Biochemist: The target is UPF0145 protein Acife_2957, from Acidithiobacillus.

Target sequence: MLITTSAEISGKQISQTLGTVYGVSVRSRSELGTVMGKIRSLTGGKMAGYEKLVKAARENAVADMQEQAKNNGADAVICFRFDSSSMGAGNEEEFIEVTAYGTAVRLG

Starting minibinder: SLEEKKRRFRDRLIRFVVNVLKKVFRRMLAGNPARADELVAAADELEKKSMGKTWETLKEQLEKVYELVKGNVTFRKLVEQIIRLVENHIAAQ

Structure prediction before any mutation:
């Protein structure tokens, strides 16, 4: 299925706007503050493990959005965007939510 | 203390989960505001009943929300992800 940030698809006519479609993925980093601290230290304080979780969350959110669009009979998703939120501060575990959304359309 | 840290973590997670549920409900049901309001109220009730309680209580309240939304495939999958997240934290206790 074509997914684009554009409102238009070159060479195609949008025949029907089916509405907004969403995919959501919620992920957490490892729990237990001591284990989390050691894992972060071993990666030099960078977010290498977190980057992989964010990538997986984004891929899952897009897959969910695409499945919703297909179930609605869409040919494409236009105006595609990500939105995310996270929980974190101090010593608590961080969580990430990723929402993929766009406008499901039929072509032709 | 360790017990206080666990309680703060759980309470922070509850707030995060409720905010995610409310955001998704409002966005996906923009065309049905009465249903959106109903589900947002259910998320608020989950927060009220779970805050300061046990992980098991949070799981129970999430299961109630699941029953309320399981007819919608996307909402069902979202709540299932959240329940698994909570179950993982219970198992790690």
């Amino acid at each position: 299925m074509l997914i684009t940030t554009s409102a238009e698809i070159s060479g195609k006519q949008i025949s029907q706007t089916l509405g907004t479609v969403y995919g959501v993925s919620v992920r957490s980093r490892s729990e237990l503050g001591t284990v989390m601290g050691k894992i972060r230290s071993l990666t030099g304080g960078k977010m290498a493990g977190y980057e992989k979780l964010v990538k997986a969350a984004r891929e899952n959110a897009v897959a969910d959005m695409q499945e919703q669009a297909k179930n609605n009979g869409a040919d494409a998703v236009i105006c595609f965007r990500f939105d995310s939120s996270s929980m974190g501060a101090g010593n608590e575990e961080e969580f990430i939510e990723v929402t993929a959304y766009g406008t499901a359309v039929r072509l032709g | 203390s360790l017990e206080e840290k666990k309680r703060r973590f759980r309470d922070r997670l509850i707030r995060f989960v409720v905010n995610v549920l409310k955001k998704v409900f409002r966005r996906m049901l923009a065309g049905n505001p009465a249903r959106a309001d109903e589900l947002v109220a259910a998320a608020d009730e989950l927060e009220k009943k779970s805050m300061g309680k046990t992980w098991e209580t949070l799981k129970e309240q999430l299961e109630k929300v699941y029953e309320l939304v399981k007819g919608n495939v996307t909402f069902r999958k979202l709540v299932e992800q959240i329940i698994r997240l909570v179950e993982n934290h219970i198992a790690a206790q």

All structures and binding outcomes here are computed predictions, not measurements. What does p.Leu13Tyr do in the binder's first helix?

Structural biologist: Predicted binding is about the same, so the starting design remains the incumbent, the best so far. Leucine touches target Phe95, and tyrosine also reaches Met87, without apparent benefit.

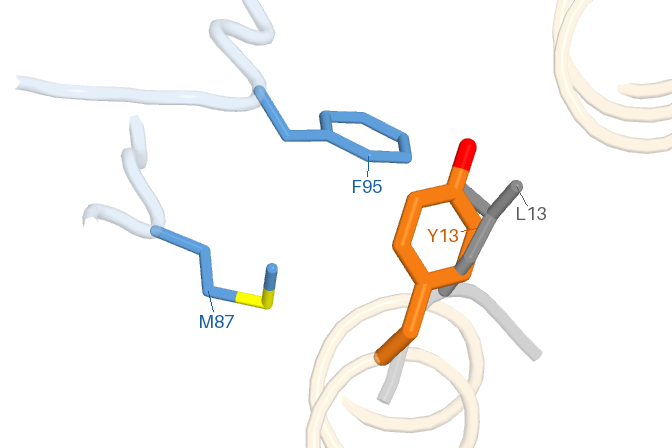
Binder substitution p.Leu13Tyr, with the old side chain gray, the new one orange, and target Met87 and Phe95 blue. Each close-up shows one of several predicted models, with close polar atoms joined by dashes; some don't hold up in repeat predictions, and the text doesn't count them.

Biochemist: And p.Leu78Ile, in the fourth helix?

Structural biologist: It is predicted to be harmless, but is not kept. Isoleucine retains leucine's contact with target Val24 and adds Val26. Either side chain seems to suit this nonpolar patch of strand.

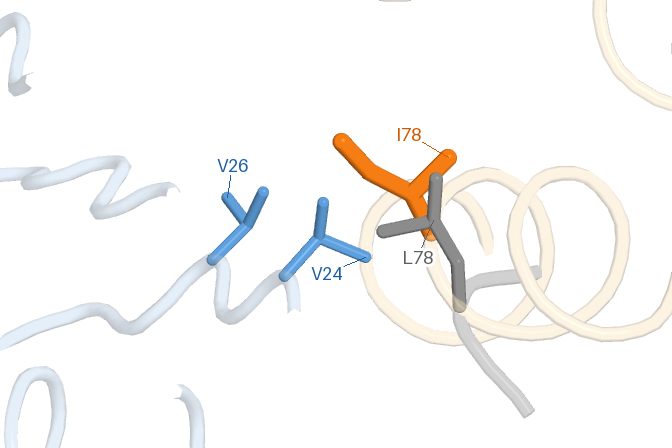
Substitution p.Leu78Ile beside target Val24 and Val26.

Biochemist: What about p.Phe16Asn, in the first helix?

Structural biologist: That is expected to hurt. The ring spans target Ser85, Ser86, Met87, Phe95 and Glu97, whereas asparagine reaches only Met87 and Phe95, and the binder shifts. A small polar group probably covers these strands poorly.

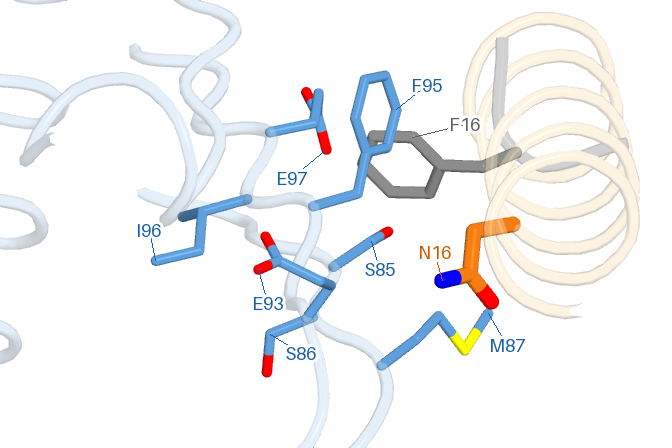
Substitution p.Phe16Asn with target Ser85, Ser86, Met87, Phe95 and Glu97.

Biochemist: How does p.Phe16Val fare?

Structural biologist: Predicted binding is weaker, so Phe16 stays. Valine also keeps only target Met87 and Phe95 among the ring's partners. Since it is nonpolar, this suggests that size and shape matter here.

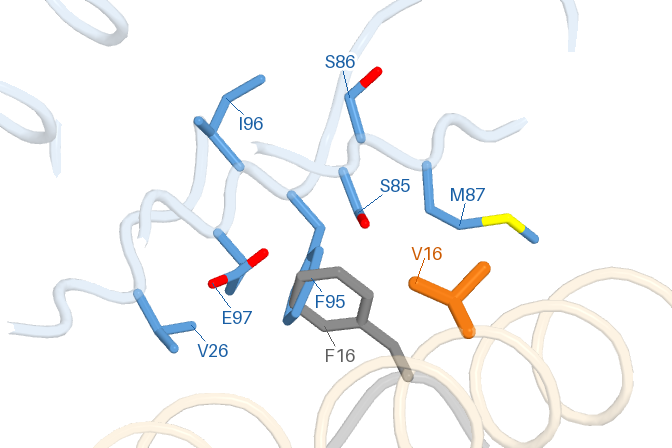
Substitution p.Phe16Val with target Ser85, Ser86, Met87, Phe95 and Glu97.

Biochemist: The next step is p.Arg27Val, further along that helix. What happens?

Structural biologist: Expected binding hardly moves, and the incumbent stands. Valine loses arginine's salt bridge to target Asp83, but stays against Tyr22 and gains a backbone hydrogen bond to it. The salt bridge appears dispensable.

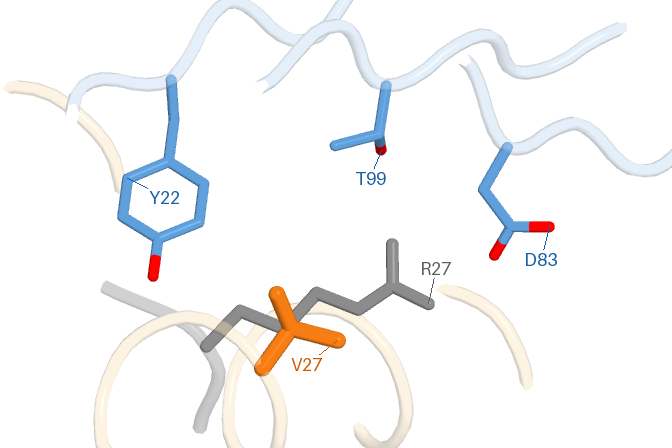
Substitution p.Arg27Val near target Tyr22, Asp83 and Thr99.

Biochemist: What does p.Leu78Arg do?

Structural biologist: It is predicted to be very harmful and is dropped. Leucine rests against target Val24, but with arginine the binder cannot be placed reliably. There are no new contacts to interpret, though burying a charge beside valine is plausibly costly.

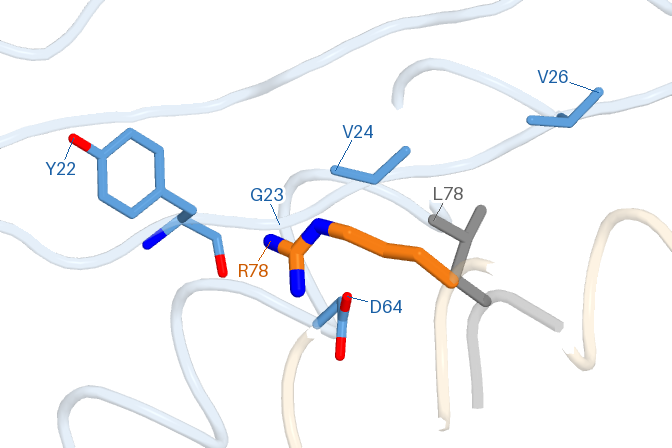
Substitution p.Leu78Arg with target Tyr22, Val24, Val26 and Asp64.

Biochemist: And p.Val20Leu, in the first helix?

Structural biologist: This variant is expected to be a weaker binder, so valine stays. Both side chains touch target Glu97, and binder Arg12 even gains a salt bridge to target Glu92. The contacts do not explain the decline.

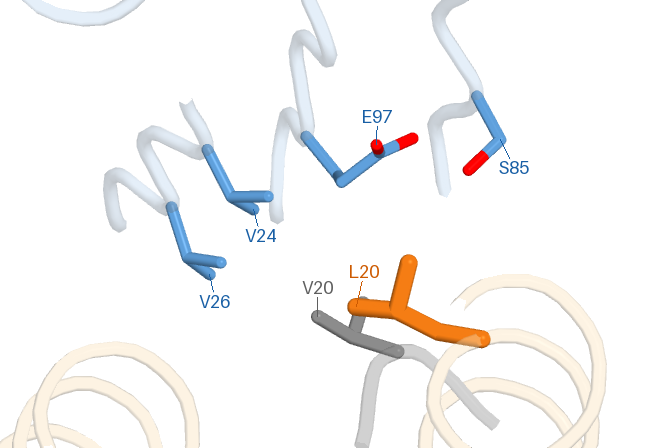
Substitution p.Val20Leu among target Val24, Val26, Ser85 and Glu97.

Biochemist: What about p.Phe9Trp, earlier in that helix?

Structural biologist: It is predicted to be harmless, leaving the incumbent in place. Tryptophan keeps the contacts with target Met87 and Phe95 while trading Glu93 for Glu94, so either aromatic side chain seems to fit.

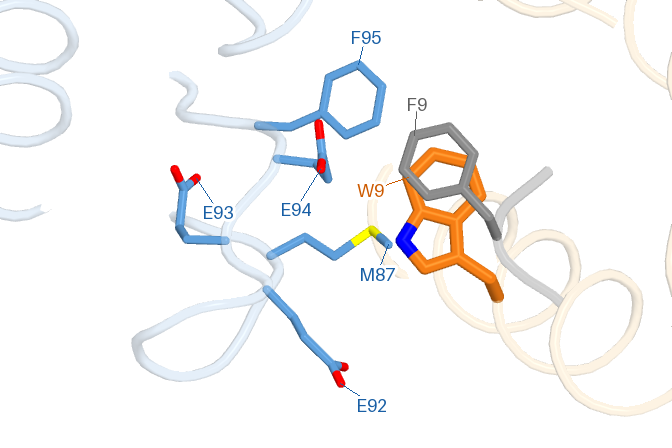
Substitution p.Phe9Trp near target Met87, Glu93, Glu94 and Phe95.

Biochemist: How does p.Gln81Leu fare in the fourth helix?

Structural biologist: Predicted binding is much weaker, and glutamine stays. Its amide forms hydrogen bonds to the target backbone at Val24 and Val26. Leucine's side chain cannot, which is the likely cause, although the variant gives no trustworthy complex to inspect.

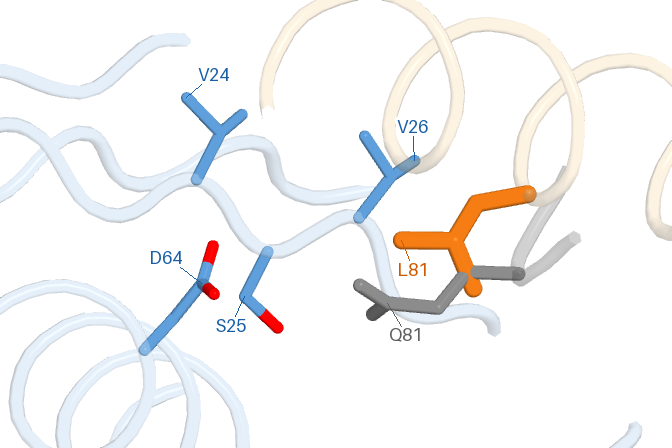
Substitution p.Gln81Leu beside target Val24, Ser25 and Val26.

Biochemist: What happens with p.Leu13Phe?

Structural biologist: Predicted binding is much stronger, and this becomes the incumbent. Where leucine meets only target Phe95, phenylalanine also meets Met87, and binder Ile82 gains contact with target Val26. Tyrosine makes those contacts too, so they cannot be the whole explanation. Perhaps a ring suits this nonpolar patch, but the cost of burying tyrosine's hydroxyl cancels the benefit.

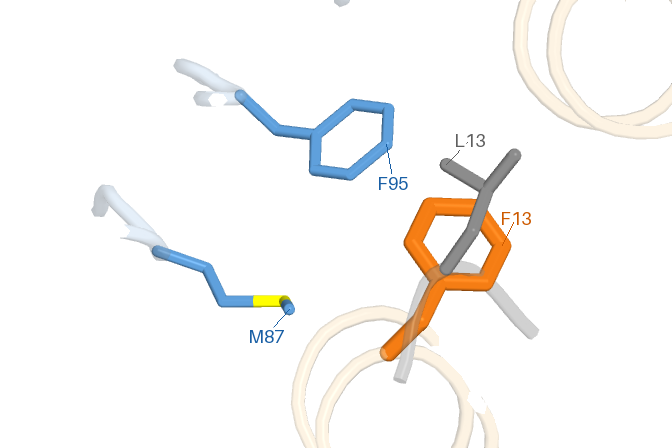
Substitution p.Leu13Phe beside target Met87 and Phe95.

Biochemist: On that background, what does p.Arg27Met do?

Structural biologist: It is expected to help, and joins Phe13 in the incumbent. Arginine here touches target Tyr22 and Tyr101 and pairs with Asp83. Methionine gives up the salt bridge, lies against Tyr22, Thr99 and Tyr101, and gains a backbone hydrogen bond to Tyr22. Valine also makes that bond in the earlier background, so methionine's longer nonpolar reach may be what counts.

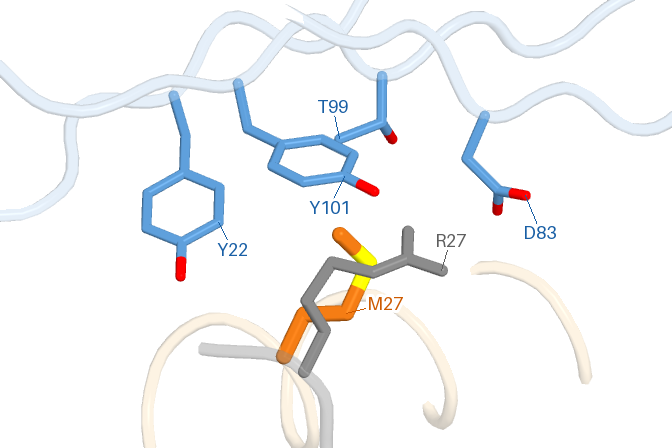
Substitution p.Arg27Met among target Tyr22, Asp83, Thr99 and Tyr101.

Biochemist: The next step is p.Phe16Gln. How does it compare?

Structural biologist: It is expected to be a much weaker binder than the incumbent. Glutamine keeps target Met87 and Phe95 but loses Ser85 and Ser86, while binder Phe9 parts from target Phe95. The ring at 16 may support its neighbors as well as cover the strands.

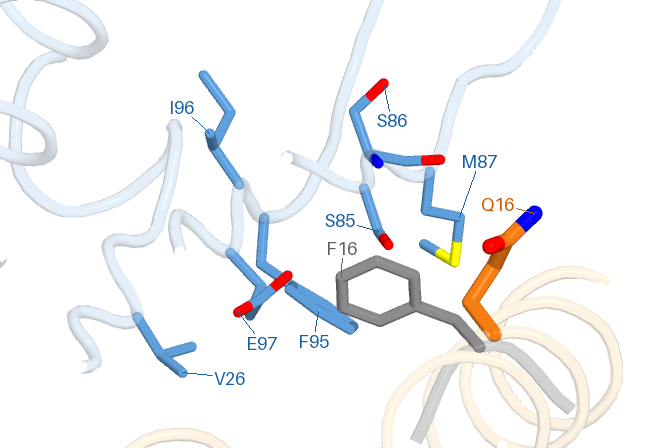
Substitution p.Phe16Gln with target Ser85, Ser86, Met87 and Phe95.

Biochemist: And p.Phe13Gly?

Structural biologist: That is predicted to be harmful, so Phe13 remains. With no side chain, glycine only grazes target Met87 and Phe95, presumably leaving bare the surface that the ring covers.

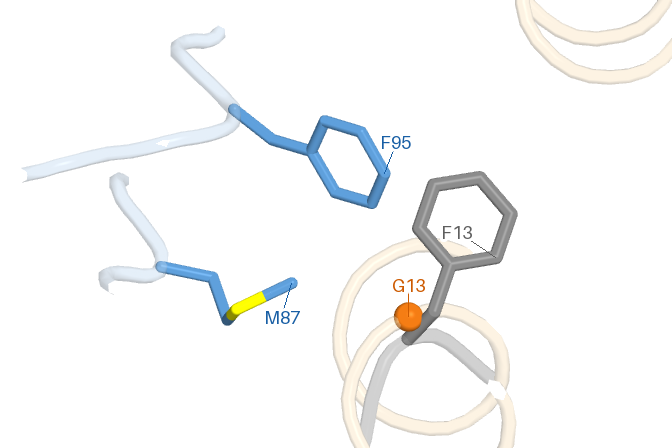
Substitution p.Phe13Gly beside target Met87 and Phe95.

Biochemist: What about p.Leu78Met?

Structural biologist: Predicted binding is essentially unchanged, and leucine stays. Methionine touches target Val24 just as leucine does, consistent with a site that accepts several nonpolar shapes.

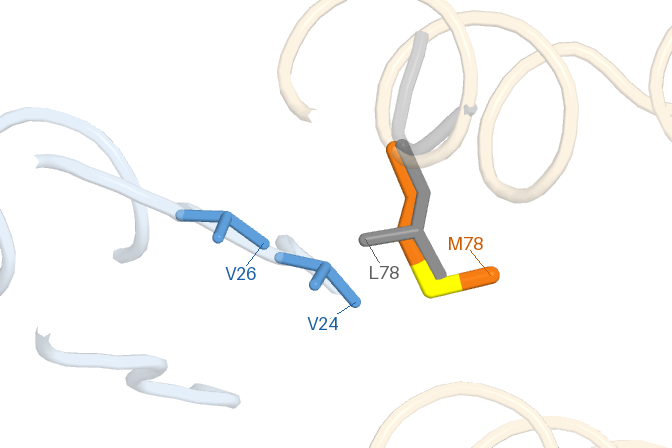
Substitution p.Leu78Met beside target Val24 and Val26.

Biochemist: What does p.Leu85Asn do in the fourth helix?

Structural biologist: It is expected to hurt greatly and is not kept. Leucine sits against target Glu31 and Phe95, while asparagine keeps Phe95 and hydrogen-bonds to Ser28. Binder Gln81 loses its bond to the backbone of target Val24, and binder Arg84 its salt bridge to target Glu31. The new bond apparently cannot compensate.

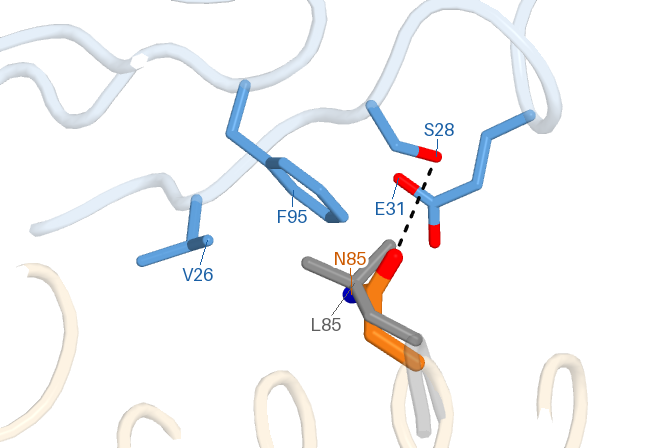
Substitution p.Leu85Asn among target Val26, Ser28, Glu31 and Phe95.

Biochemist: How does p.Phe9Lys fare?

Structural biologist: Predicted binding is weaker, so the ring stays. Lysine forms a salt bridge with target Glu94 but gives up contact with Met87, Glu92, Glu93 and Phe95. That charge pair is probably worth less than broad aromatic coverage.

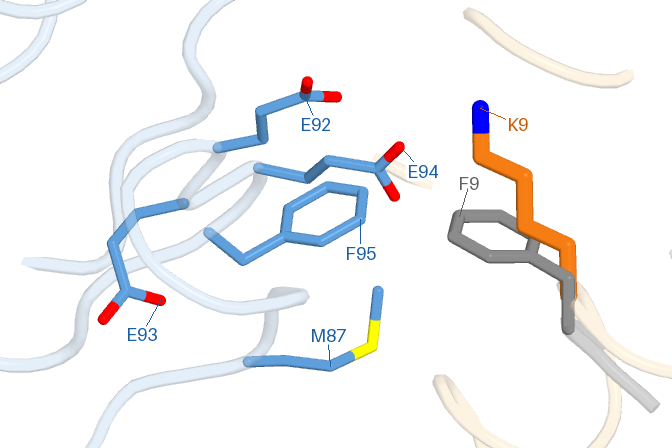
Substitution p.Phe9Lys near target Met87, Glu92, Glu93, Glu94 and Phe95.

Biochemist: And p.Leu85Met?

Structural biologist: It is predicted to be harmful, and the incumbent stands. Methionine keeps target Phe95 and exchanges Glu31 for Val26 and Ser28, while binder Gln81 and Arg84 lose the same bonds as with asparagine. Leucine's shape may keep those neighbors aligned, and methionine's nonpolar character may explain why it costs less than asparagine.

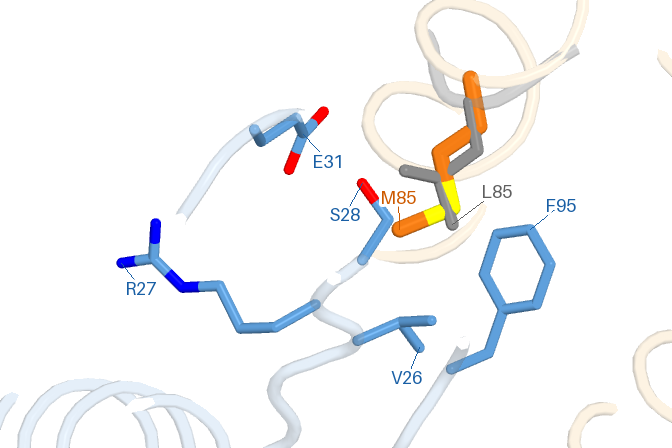
Substitution p.Leu85Met among target Val26, Ser28, Glu31 and Phe95.

Biochemist: Which design comes out best overall?

Structural biologist: The one carrying p.Leu13Phe and p.Arg27Met. It is expected to be a much stronger binder than the start, and its interface is predicted with confidence.

Its sequence is: SLEEKKRRFRDRFIRFVVNVLKKVFRMMLAGNPARADELVAAADELEKKSMGKTWETLKEQLEKVYELVKGNVTFRKLVEQIIRLVENHIAAQ

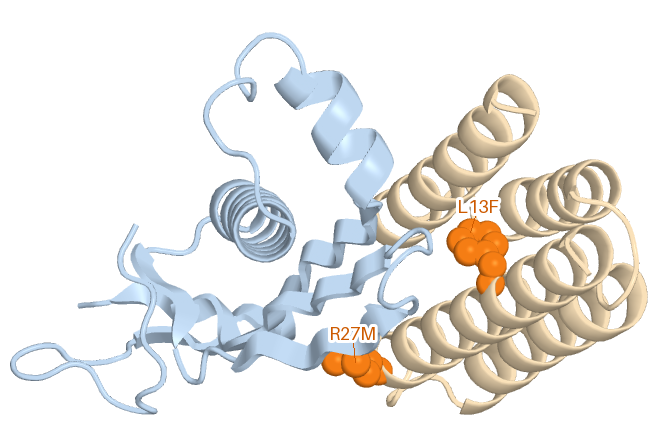
The final complex, with the target pale blue, the binder pale orange, and binder Phe13 and Met27 as orange spheres.

Biochemist: So what does this target want from a binder?

Structural biologist: The predictions favor aromatic rings along the binder's first helix, covering target Met87 and Phe95: phenylalanine at 13 and 16, and phenylalanine or tryptophan at 9. They prefer valine to leucine at 20, and favor methionine at 27 against target Tyr22, Thr99 and Tyr101.

On the fourth helix, they favor leucine, isoleucine or methionine at 78 over target Val24, glutamine at 81 to bond with the strand backbone, and leucine at 85 against target Phe95. Binder Arg12, Lys23, Lys77 and Arg84 form modelled salt bridges with acidic target residues, though no step tests them directly.

The predictions argue against smaller or polar side chains at 16, glycine at 13, positive charge at 9 or 78, a nonpolar replacement at 81, and asparagine or methionine at 85. In these steps, trading a well-fitted nonpolar side chain for a new hydrogen bond or salt bridge is expected to hurt.